# A helical minibinder against a Flavobacterium DHFR domain

A glutamate projected from a helix in the middle of this site, presenting a negative charge beside a stretch of leucine, valine and phenylalanine side chains. It belonged to the target, a DHFR domain-containing protein from an unclassified Flavobacterium. All structures and binding outcomes here were computed, and no binder was made or tested.

Target sequence: MKVVLIANLSANGKVLLADNPSTQEAPQEALGYFVEQANLNGNLILGRKTYEVMQQFPGGLKAFFPNVEIVLMSHSKISVEGFTVVNNPEEAINYLSEKGFKEIIVGGGVQVYNEFLDRELVTDVYFNFVPMIIGNGGIIGNSDELNTKFKIADNKLLTKNIAQIHLVKI

Starting minibinder, 69 residues: SAGLRRLKMFILRTSLGLIDHFARRIAENEAEIKTSGGAEKRELKRYVRVFKPVLKALTPGAIQFIKDN

Predicted starting complex, target first:
């Protein structure tokens, strides 16, 4: 089972387009990459706040992901019409594994990224670095005990202005 | 309010950006199909097949959003 974390980051590691869209914007190619990978893999795990932002777009979340199995993460016991809601990363993985997925896409926001990392569930990371330095934004890896090691499997430019690194858990 | 206007502008810019991204990527993949073969051609075709519906889902909503705002 591959658990793939995809995040768009500033050069100084701040999460772009996480839970507060009014202050940081990822470029269209980085957002496109995220939408591409979820559609090509057929699944996506999202936090409730990210879901709420995306539902405000014309056509809602389904416009981005018409044929994608979406799992919403929320610590609150809520029902969301048309979506599976879980309250922890292991439930999300088990649900998607039972559906037959071999590769799972973790789409954020920052709290969801950190919950998966803190439980050492992430096997693959794709970081898309955008050439900006910003003071605000979420930080991936905010637990003092987090010390997960990866090796670089690949790196490339998505465009001349976006550097991607692919990390695989050791 | 100022917060609502900022959110609407974010939605518009992001929607238009994604529409442009997918339109460009689809056109690029369609052009490359003509000179490709084998597994590469199948991958290019898959991209077009998967993302034409996404582009079609995004485009009418963005147009209506512009008209409404």
């Amino acid at each position: 089972m591959k658990v793939v974390l995809i995040a768009n980051l500033s050069a100084n590691g701040k999460v772009l387009l996480a839970d507060n869209p009014s202050t940081q914007e990822a470029p269209q190619e980085a957002l496109g990459y995220f939408v591409e990978q979820a559609n090509l893999n057929g699944n996506l795990i999202l936090g409730r706040k990210t879901y709420e932002v995306m539902q405000q777009f014309p056509g809602g979340l389904k416009a981005f992901f018409p044929n994608v199995e979406i799992v919403l993460m929320s610590h609150s016991k809520i029902s969301v019409e048309g979506f599976t809601v879980v309250n922890n990363p292991e439930e999300a993985i088990n649900y998607l594994s039972e559906k037959g997925f071999k590769e799972i896409i973790v789409g954020g926001g920052v709290q969801v990224y950190n919950e998966f990392l803190d439980r050492e569930l992430v096997t693959d990371v794709y970081f898309n670095f955008v050439p900006m330095i910003i003071g605000n934004g979420g930080i991936i890896g905010n637990s003092d005990e987090l010390n997960t090691k990866f090796k670089i499997a690949d790196n490339k430019l998505l465009t001349k202005n976006i550097a991607q690194i692919h990390l695989v858990k050791i | 309010s100022a917060g609502l206007r900022r959110l609407k502008m974010f939605i518009l810019r992001t929607s238009l950006g994604l529409i442009d991204h997918f339109a460009r990527r689809i056109a690029e993949n369609e052009a490359e199909i003509k000179t490709s073969g084998g597994a590469e051609k199948r991958e290019l075709k898959r991209y077009v097949r998967v993302f034409k519906p996404v582009l079609k889902a995004l485009t009418p909503g963005a147009i209506q959003f512009i008209k409404d705002n």

That glutamate, Glu36, initially met the binder's His21, Phe22 and Arg25 from helix 1, and Tyr47 and Phe51 from helix 2. Earlier turns of helix 1 lay against the target loop carrying Phe57. Each trial modified the best design so far, called the reference, and was compared with it.

## Trial 1: P60D

With P60D, the binder was predicted to bind more tightly, and this design became the reference. Neither proline nor aspartate at this helix 2 position touched the target steadily. Elsewhere, binder Arg6 and Val50 lost contact with target Ser22 and Leu40, respectively. The contacts did not explain the gain, although removing a proline may have favored a more regular helix.

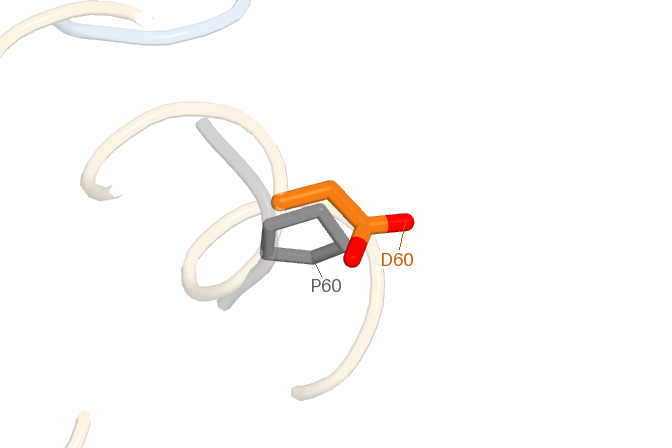
P60D, with the old side chain gray and the new one orange; target residues, blue in close-ups, were too distant to draw here. Each close-up shows one of several predicted models, with close polar atoms joined by dashes; a bond that most other predictions lack is treated as absent in the text.

## Trial 2: R6N

R6N left predicted affinity about the same and was not kept. Neither side chain at this helix 1 position held a lasting target contact, so the arginine's charge was probably contributing little.

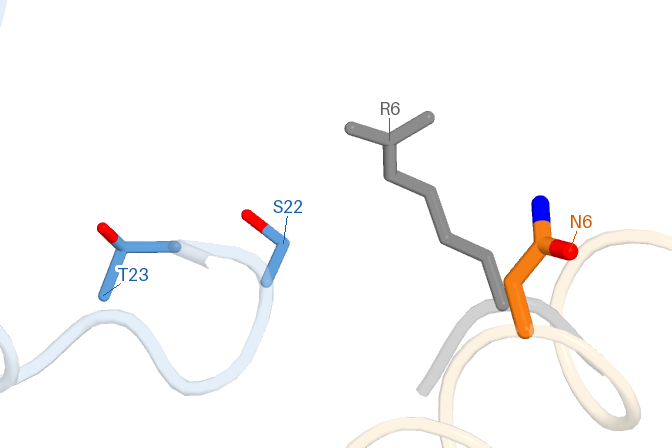
R6N beside target Ser22 and Thr23.

## Trial 3: L18V/R25K

The helix 1 pair L18V/R25K came out level in the prediction, and the reference stood. Binder Leu18 had reached target Leu31 and Phe64, whereas the shorter valine reached only Leu31. Lysine preserved the arginine's salt bridge to target Glu36. Both changes conserved side-chain character, which may explain the tolerance.

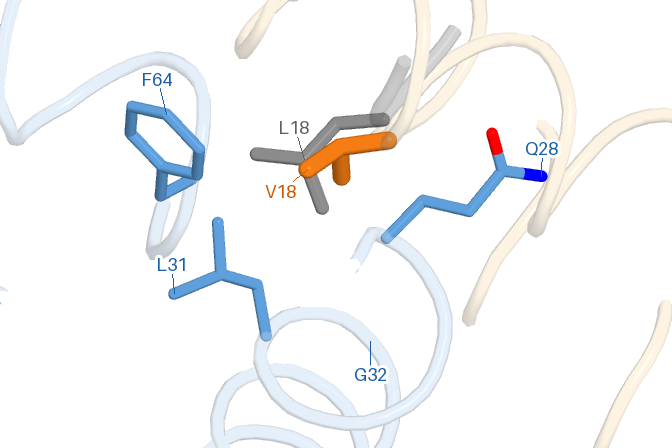
L18V among target Gln28, Leu31, Gly32 and Phe64.

## Trial 4: R6A

The modelled interface was no better or worse with R6A, which was set aside. Alanine, like arginine and asparagine, found no steady partner, again suggesting that binder position 6 mattered little to recognition.

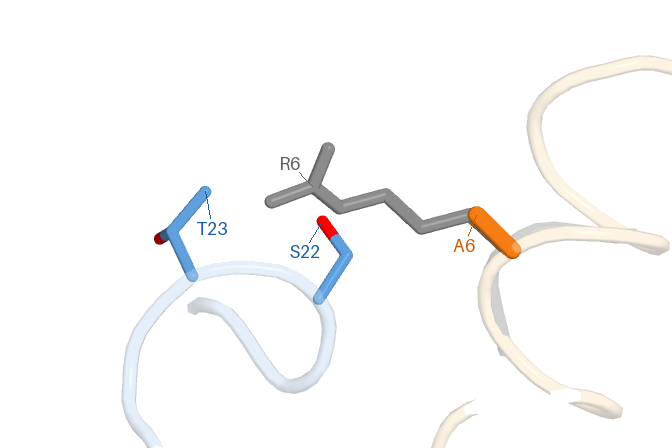
R6A near target Ser22 and Thr23.

## Trial 5: T14I/N29D

T14I/N29D, both in helix 1, made no appreciable difference to predicted binding and was not adopted. Isoleucine rested against target Phe57 as threonine had, while binder position 29 stayed out of contact. Binder Val50 gained packing against target Asn39 and Leu40, but Phe10, Ile11 and Asp20 of the binder lost contacts, perhaps offsetting that gain.

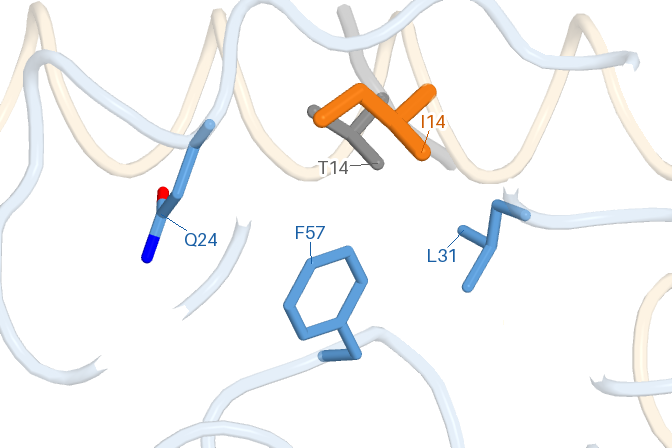
T14I with target Gln24, Leu31 and Phe57.

## Trial 6: R25Y

Predicted affinity was lower with R25Y, so the reference kept its arginine. That helix 1 residue had formed a salt bridge with target Glu36, whereas tyrosine only grazed target Glu29 and Glu36. Losing a positive charge beside these acids was the likely cost, consistent with the earlier tolerance of lysine. Binder Asp20 also lost its hydrogen bond to target Gln28.

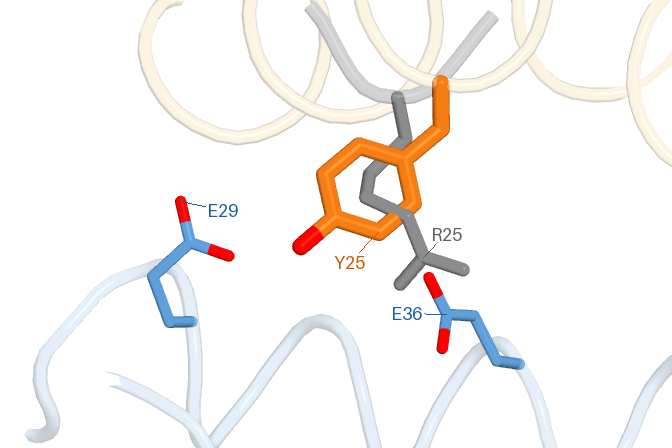
R25Y facing target Glu29 and Glu36.

## Trial 7: L7K

L7K was predicted to bind about as well as the reference and was not retained. Leucine, in helix 1, had only brushed target Pro21 and Gln56, and lysine formed a hydrogen bond to the latter. Such peripheral bonds compete with water, which may be why this one brought no advantage.

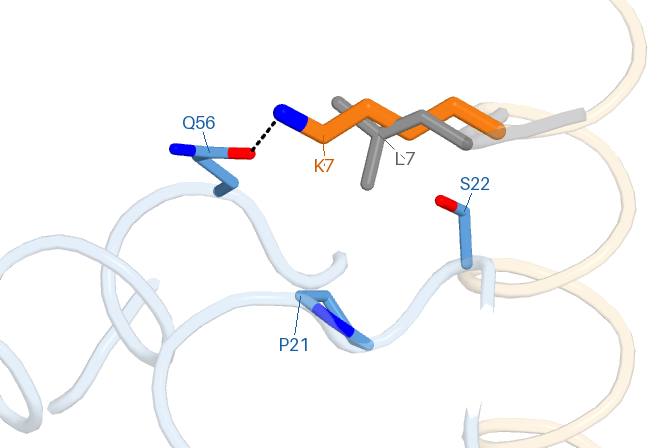
L7K near target Pro21, Ser22 and Gln56.

## Trial 8: I11M/G61H

I11M/G61H tied with the reference in the prediction and did not replace it. In helix 1, methionine kept isoleucine's contacts with target Gln56 and Phe57 but not Pro58. In helix 2, histidine lay against target Pro58, Gly59 and Ala63, where glycine had made little contact. Binder Ala57 meanwhile lost target Ala63, so packing may simply have been redistributed.

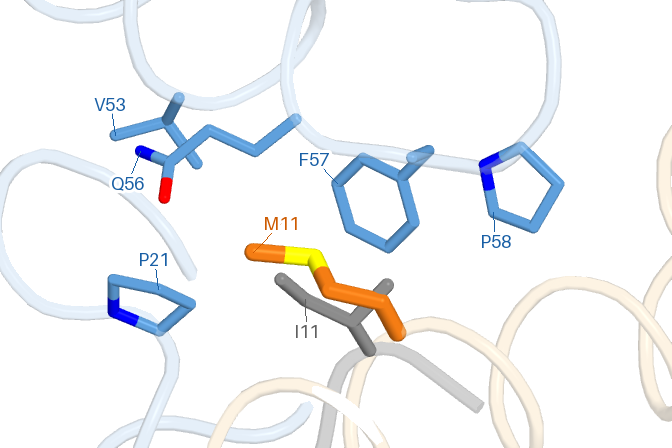
I11M among target Pro21, Val53, Gln56, Phe57 and Pro58.

## Trial 9: L58F

Predicted affinity held steady with L58F, and the leucine stayed. Both side chains reached from helix 2 to target Ala63 and Phe64. This nonpolar patch apparently had room for a ring without rewarding it.

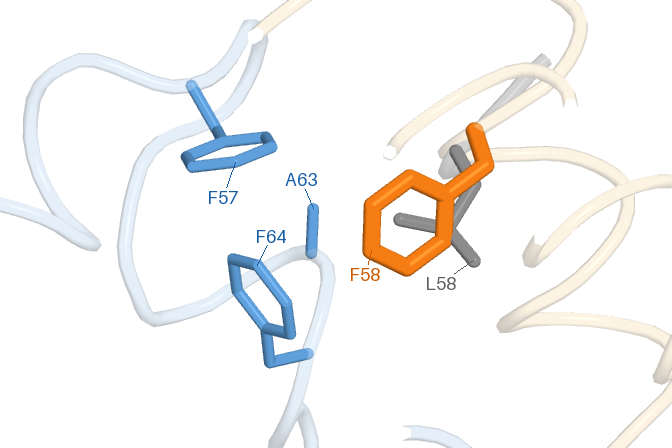
L58F beside target Phe57, Ala63 and Phe64.

## Trial 10: S15W

The modelled interface deteriorated sharply with S15W, which was discarded. Serine in helix 1 had sat against target Pro58. Tryptophan touched Phe57 as well, but binder Ile11 lost target Pro58, and binder Arg46 lost its packing against target Leu40. The bulky indole probably crowded the loop and disturbed the binder's seating.

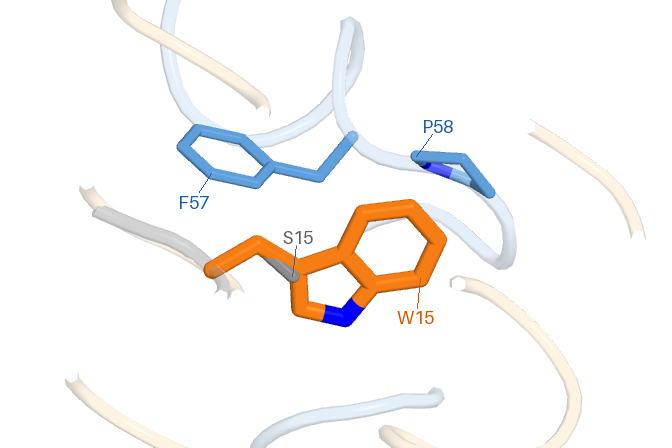
S15W against target Phe57 and Pro58.

## Trial 11: F22N

F22N was predicted to bind more weakly and was dropped. The phenylalanine in helix 1 had covered target Val35 and Glu36, while asparagine made no lasting contact. Binder Leu18 now touched Val35, but this apparently could not replace the ring's broad nonpolar surface.

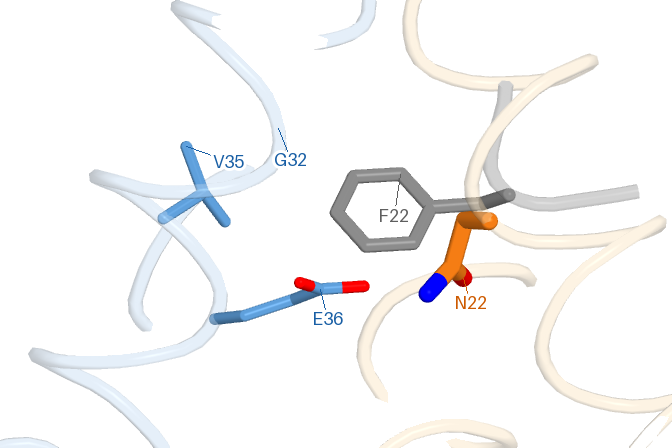
F22N with target Gly32, Val35 and Glu36.

## Trial 12: I11L/H21Y

I11L/H21Y came out ahead in the prediction, and both helix 1 changes entered the reference. Leucine retained target Gln56 and Phe57 while giving up Pro58. Tyrosine preserved histidine's packing along target Gln28, Glu29 and Gly32 and its hydrogen bond to Glu36, adding packing against Glu36 and a backbone hydrogen bond with Gln28. Binder Arg24 also replaced binder Asp20 as a hydrogen-bond partner of Gln28.

The larger ring may have suited the open surface over the target's glycine, but neither change was tried alone, so the credit could not be divided.

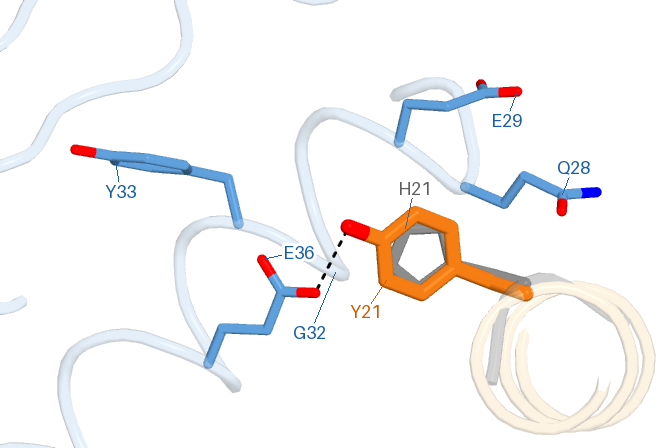
H21Y along target Gln28, Glu29, Gly32, Tyr33 and Glu36.

## Trial 13: F22K/G61W/F65R

F22K/G61W/F65R fell far behind in the prediction and was rejected. The binder could not be placed reliably, leaving its new contacts unknown. Previously, its Phe22 had covered target Val35 and Glu36, while in helix 2 its Phe65 had leaned on target Pro58 and its Gly61 had skimmed the same loop. Exchanging aromatic rings for charges while adding bulk plausibly disrupted both patches, though no single change could be blamed.

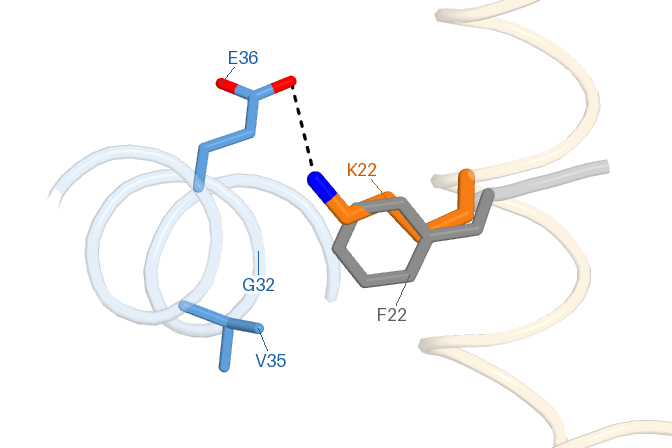
F22K with target Gly32, Val35 and Glu36.

## Trial 14: D20S/Y47R/A57S

The modelled interface improved with D20S/Y47R/A57S, which became the reference. Serine at helix 1 position 20, like aspartate, scarcely reached target Gln28. In helix 2, Arg47 lay against target Leu40, giving up tyrosine's packing and hydrogen bond with target Glu36. Binder Ser57 kept alanine's contact with target Ala63, hydrogen-bonded to its backbone and also touched target Pro66.

That bond may have helped, as may a more positive binder facing an acidic site, but the trial did not separate these effects.

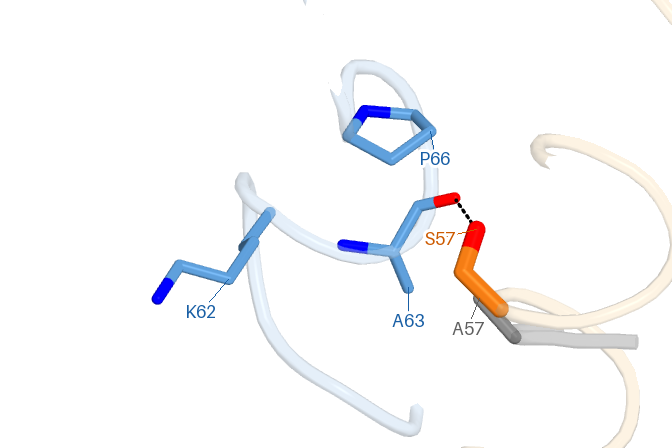
A57S beside target Lys62, Ala63 and Pro66.

## Trial 15: R46D/R47Y/A62N

Predicted affinity was lower for R46D/R47Y/A62N, all in helix 2, and the reference was unchanged. Aspartate lost binder Arg46's hydrogen bond to the backbone of target Leu40. The restored Tyr47 left Leu40 and rejoined target Glu36, while binder Asn62, like alanine, hardly met target Pro58. Removing positive charges and adding a negative one near an acidic helix was a plausible cause, though the individual contributions remained unresolved.

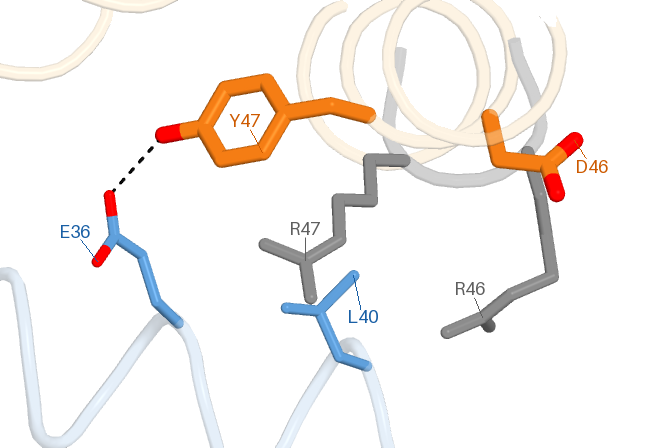
R47Y and R46D near target Glu36 and Leu40.

## Trial 16: I19V

I19V was neutral in the prediction and was not carried forward. Neither residue at this helix 1 position engaged the target steadily, so the smaller side chain probably removed nothing from the interface.

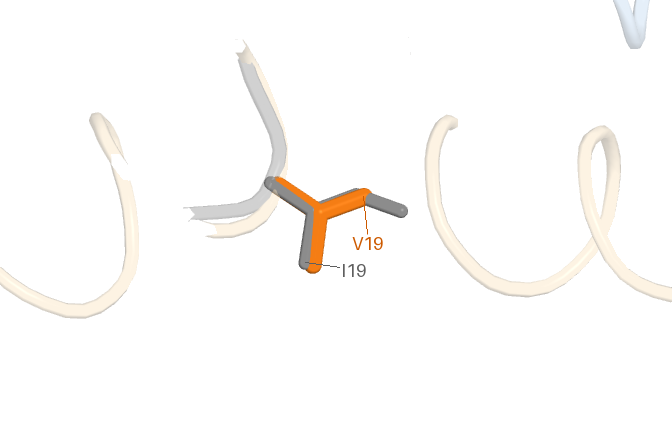
I19V, with no target residue near enough to draw.

## Trial 17: L12M

With L12M, predicted binding was essentially unchanged, and the reference stood. Leucine and methionine in helix 1 both made only glancing contact with target Pro58, so the added flexibility apparently found no use.

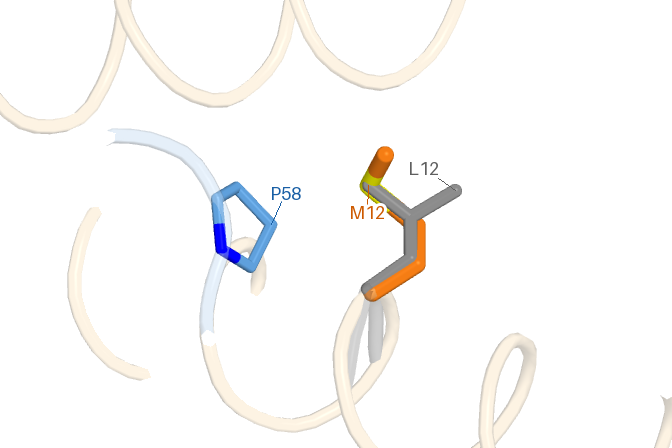
L12M near target Pro58.

## Trial 18: L18I

L18I matched the reference in predicted affinity and was not adopted. Isoleucine kept leucine's contacts from helix 1 to target Leu31 and Phe64 and added Gln28. Together with the valine variant, this suggested a patch that accepted several aliphatic shapes.

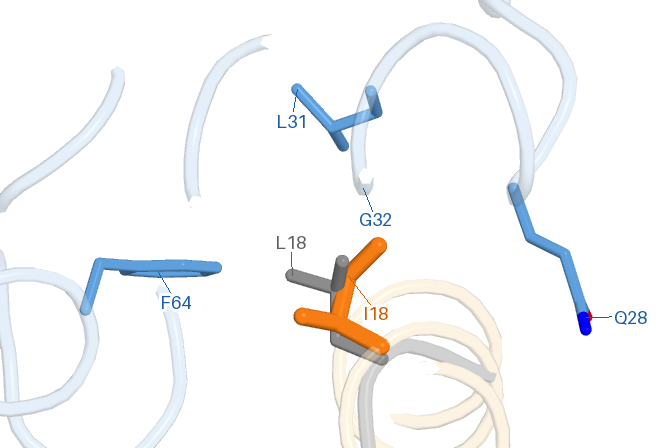
L18I among target Gln28, Leu31, Gly32 and Phe64.

## The resulting design

The best design came from trial 14 and carried I11L/D20S/H21Y/Y47R/A57S/P60D. It was predicted to bind far more tightly than the starting binder, and its interface was modelled with confidence.

Final sequence: SAGLRRLKMFLLRTSLGLISYFARRIAENEAEIKTSGGAEKRELKRRVRVFKPVLKSLTDGAIQFIKDN

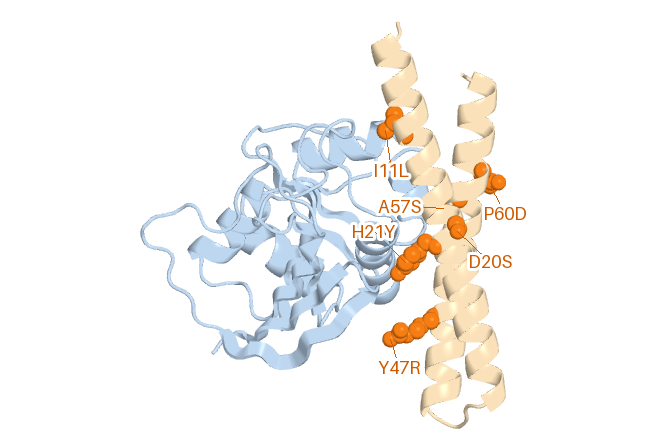
The whole final complex, with the target pale blue, the binder pale orange and side chains differing from the start as orange spheres.

## What this target wanted from a binder

Along the target's acidic helix, the predictions favored aromatic packing flanked by positive charge. Binder Tyr21 lay over target Gly32 and hydrogen-bonded to Glu36, while binder Phe22 covered target Val35. Binder Arg24 and Arg25 paired with target Glu29 and Glu36, and binder Arg13 with target Glu25 in the preceding loop. Lysine also served at position 25 within a paired change.

Elsewhere, the favored designs placed an aliphatic residue at binder position 18 against target Leu31, nonpolar residues at 10 and 11 against target Phe57, and a small serine at 15 beside target Pro58. On helix 2, Arg46, Arg47, Val50 and Phe51 gathered around target Leu40, while binder Ser57 and a nonpolar residue at 58 met target Ala63. The support for Leu11, Ser20, Tyr21, Arg47 and Ser57 in the binder came only from combined changes.

The predictions argued against proline at binder position 60, tryptophan's bulk at 15, a polar replacement for the ring at 22, loss of positive charge at 25 and, less certainly, removal of the arginines at 46 and 47.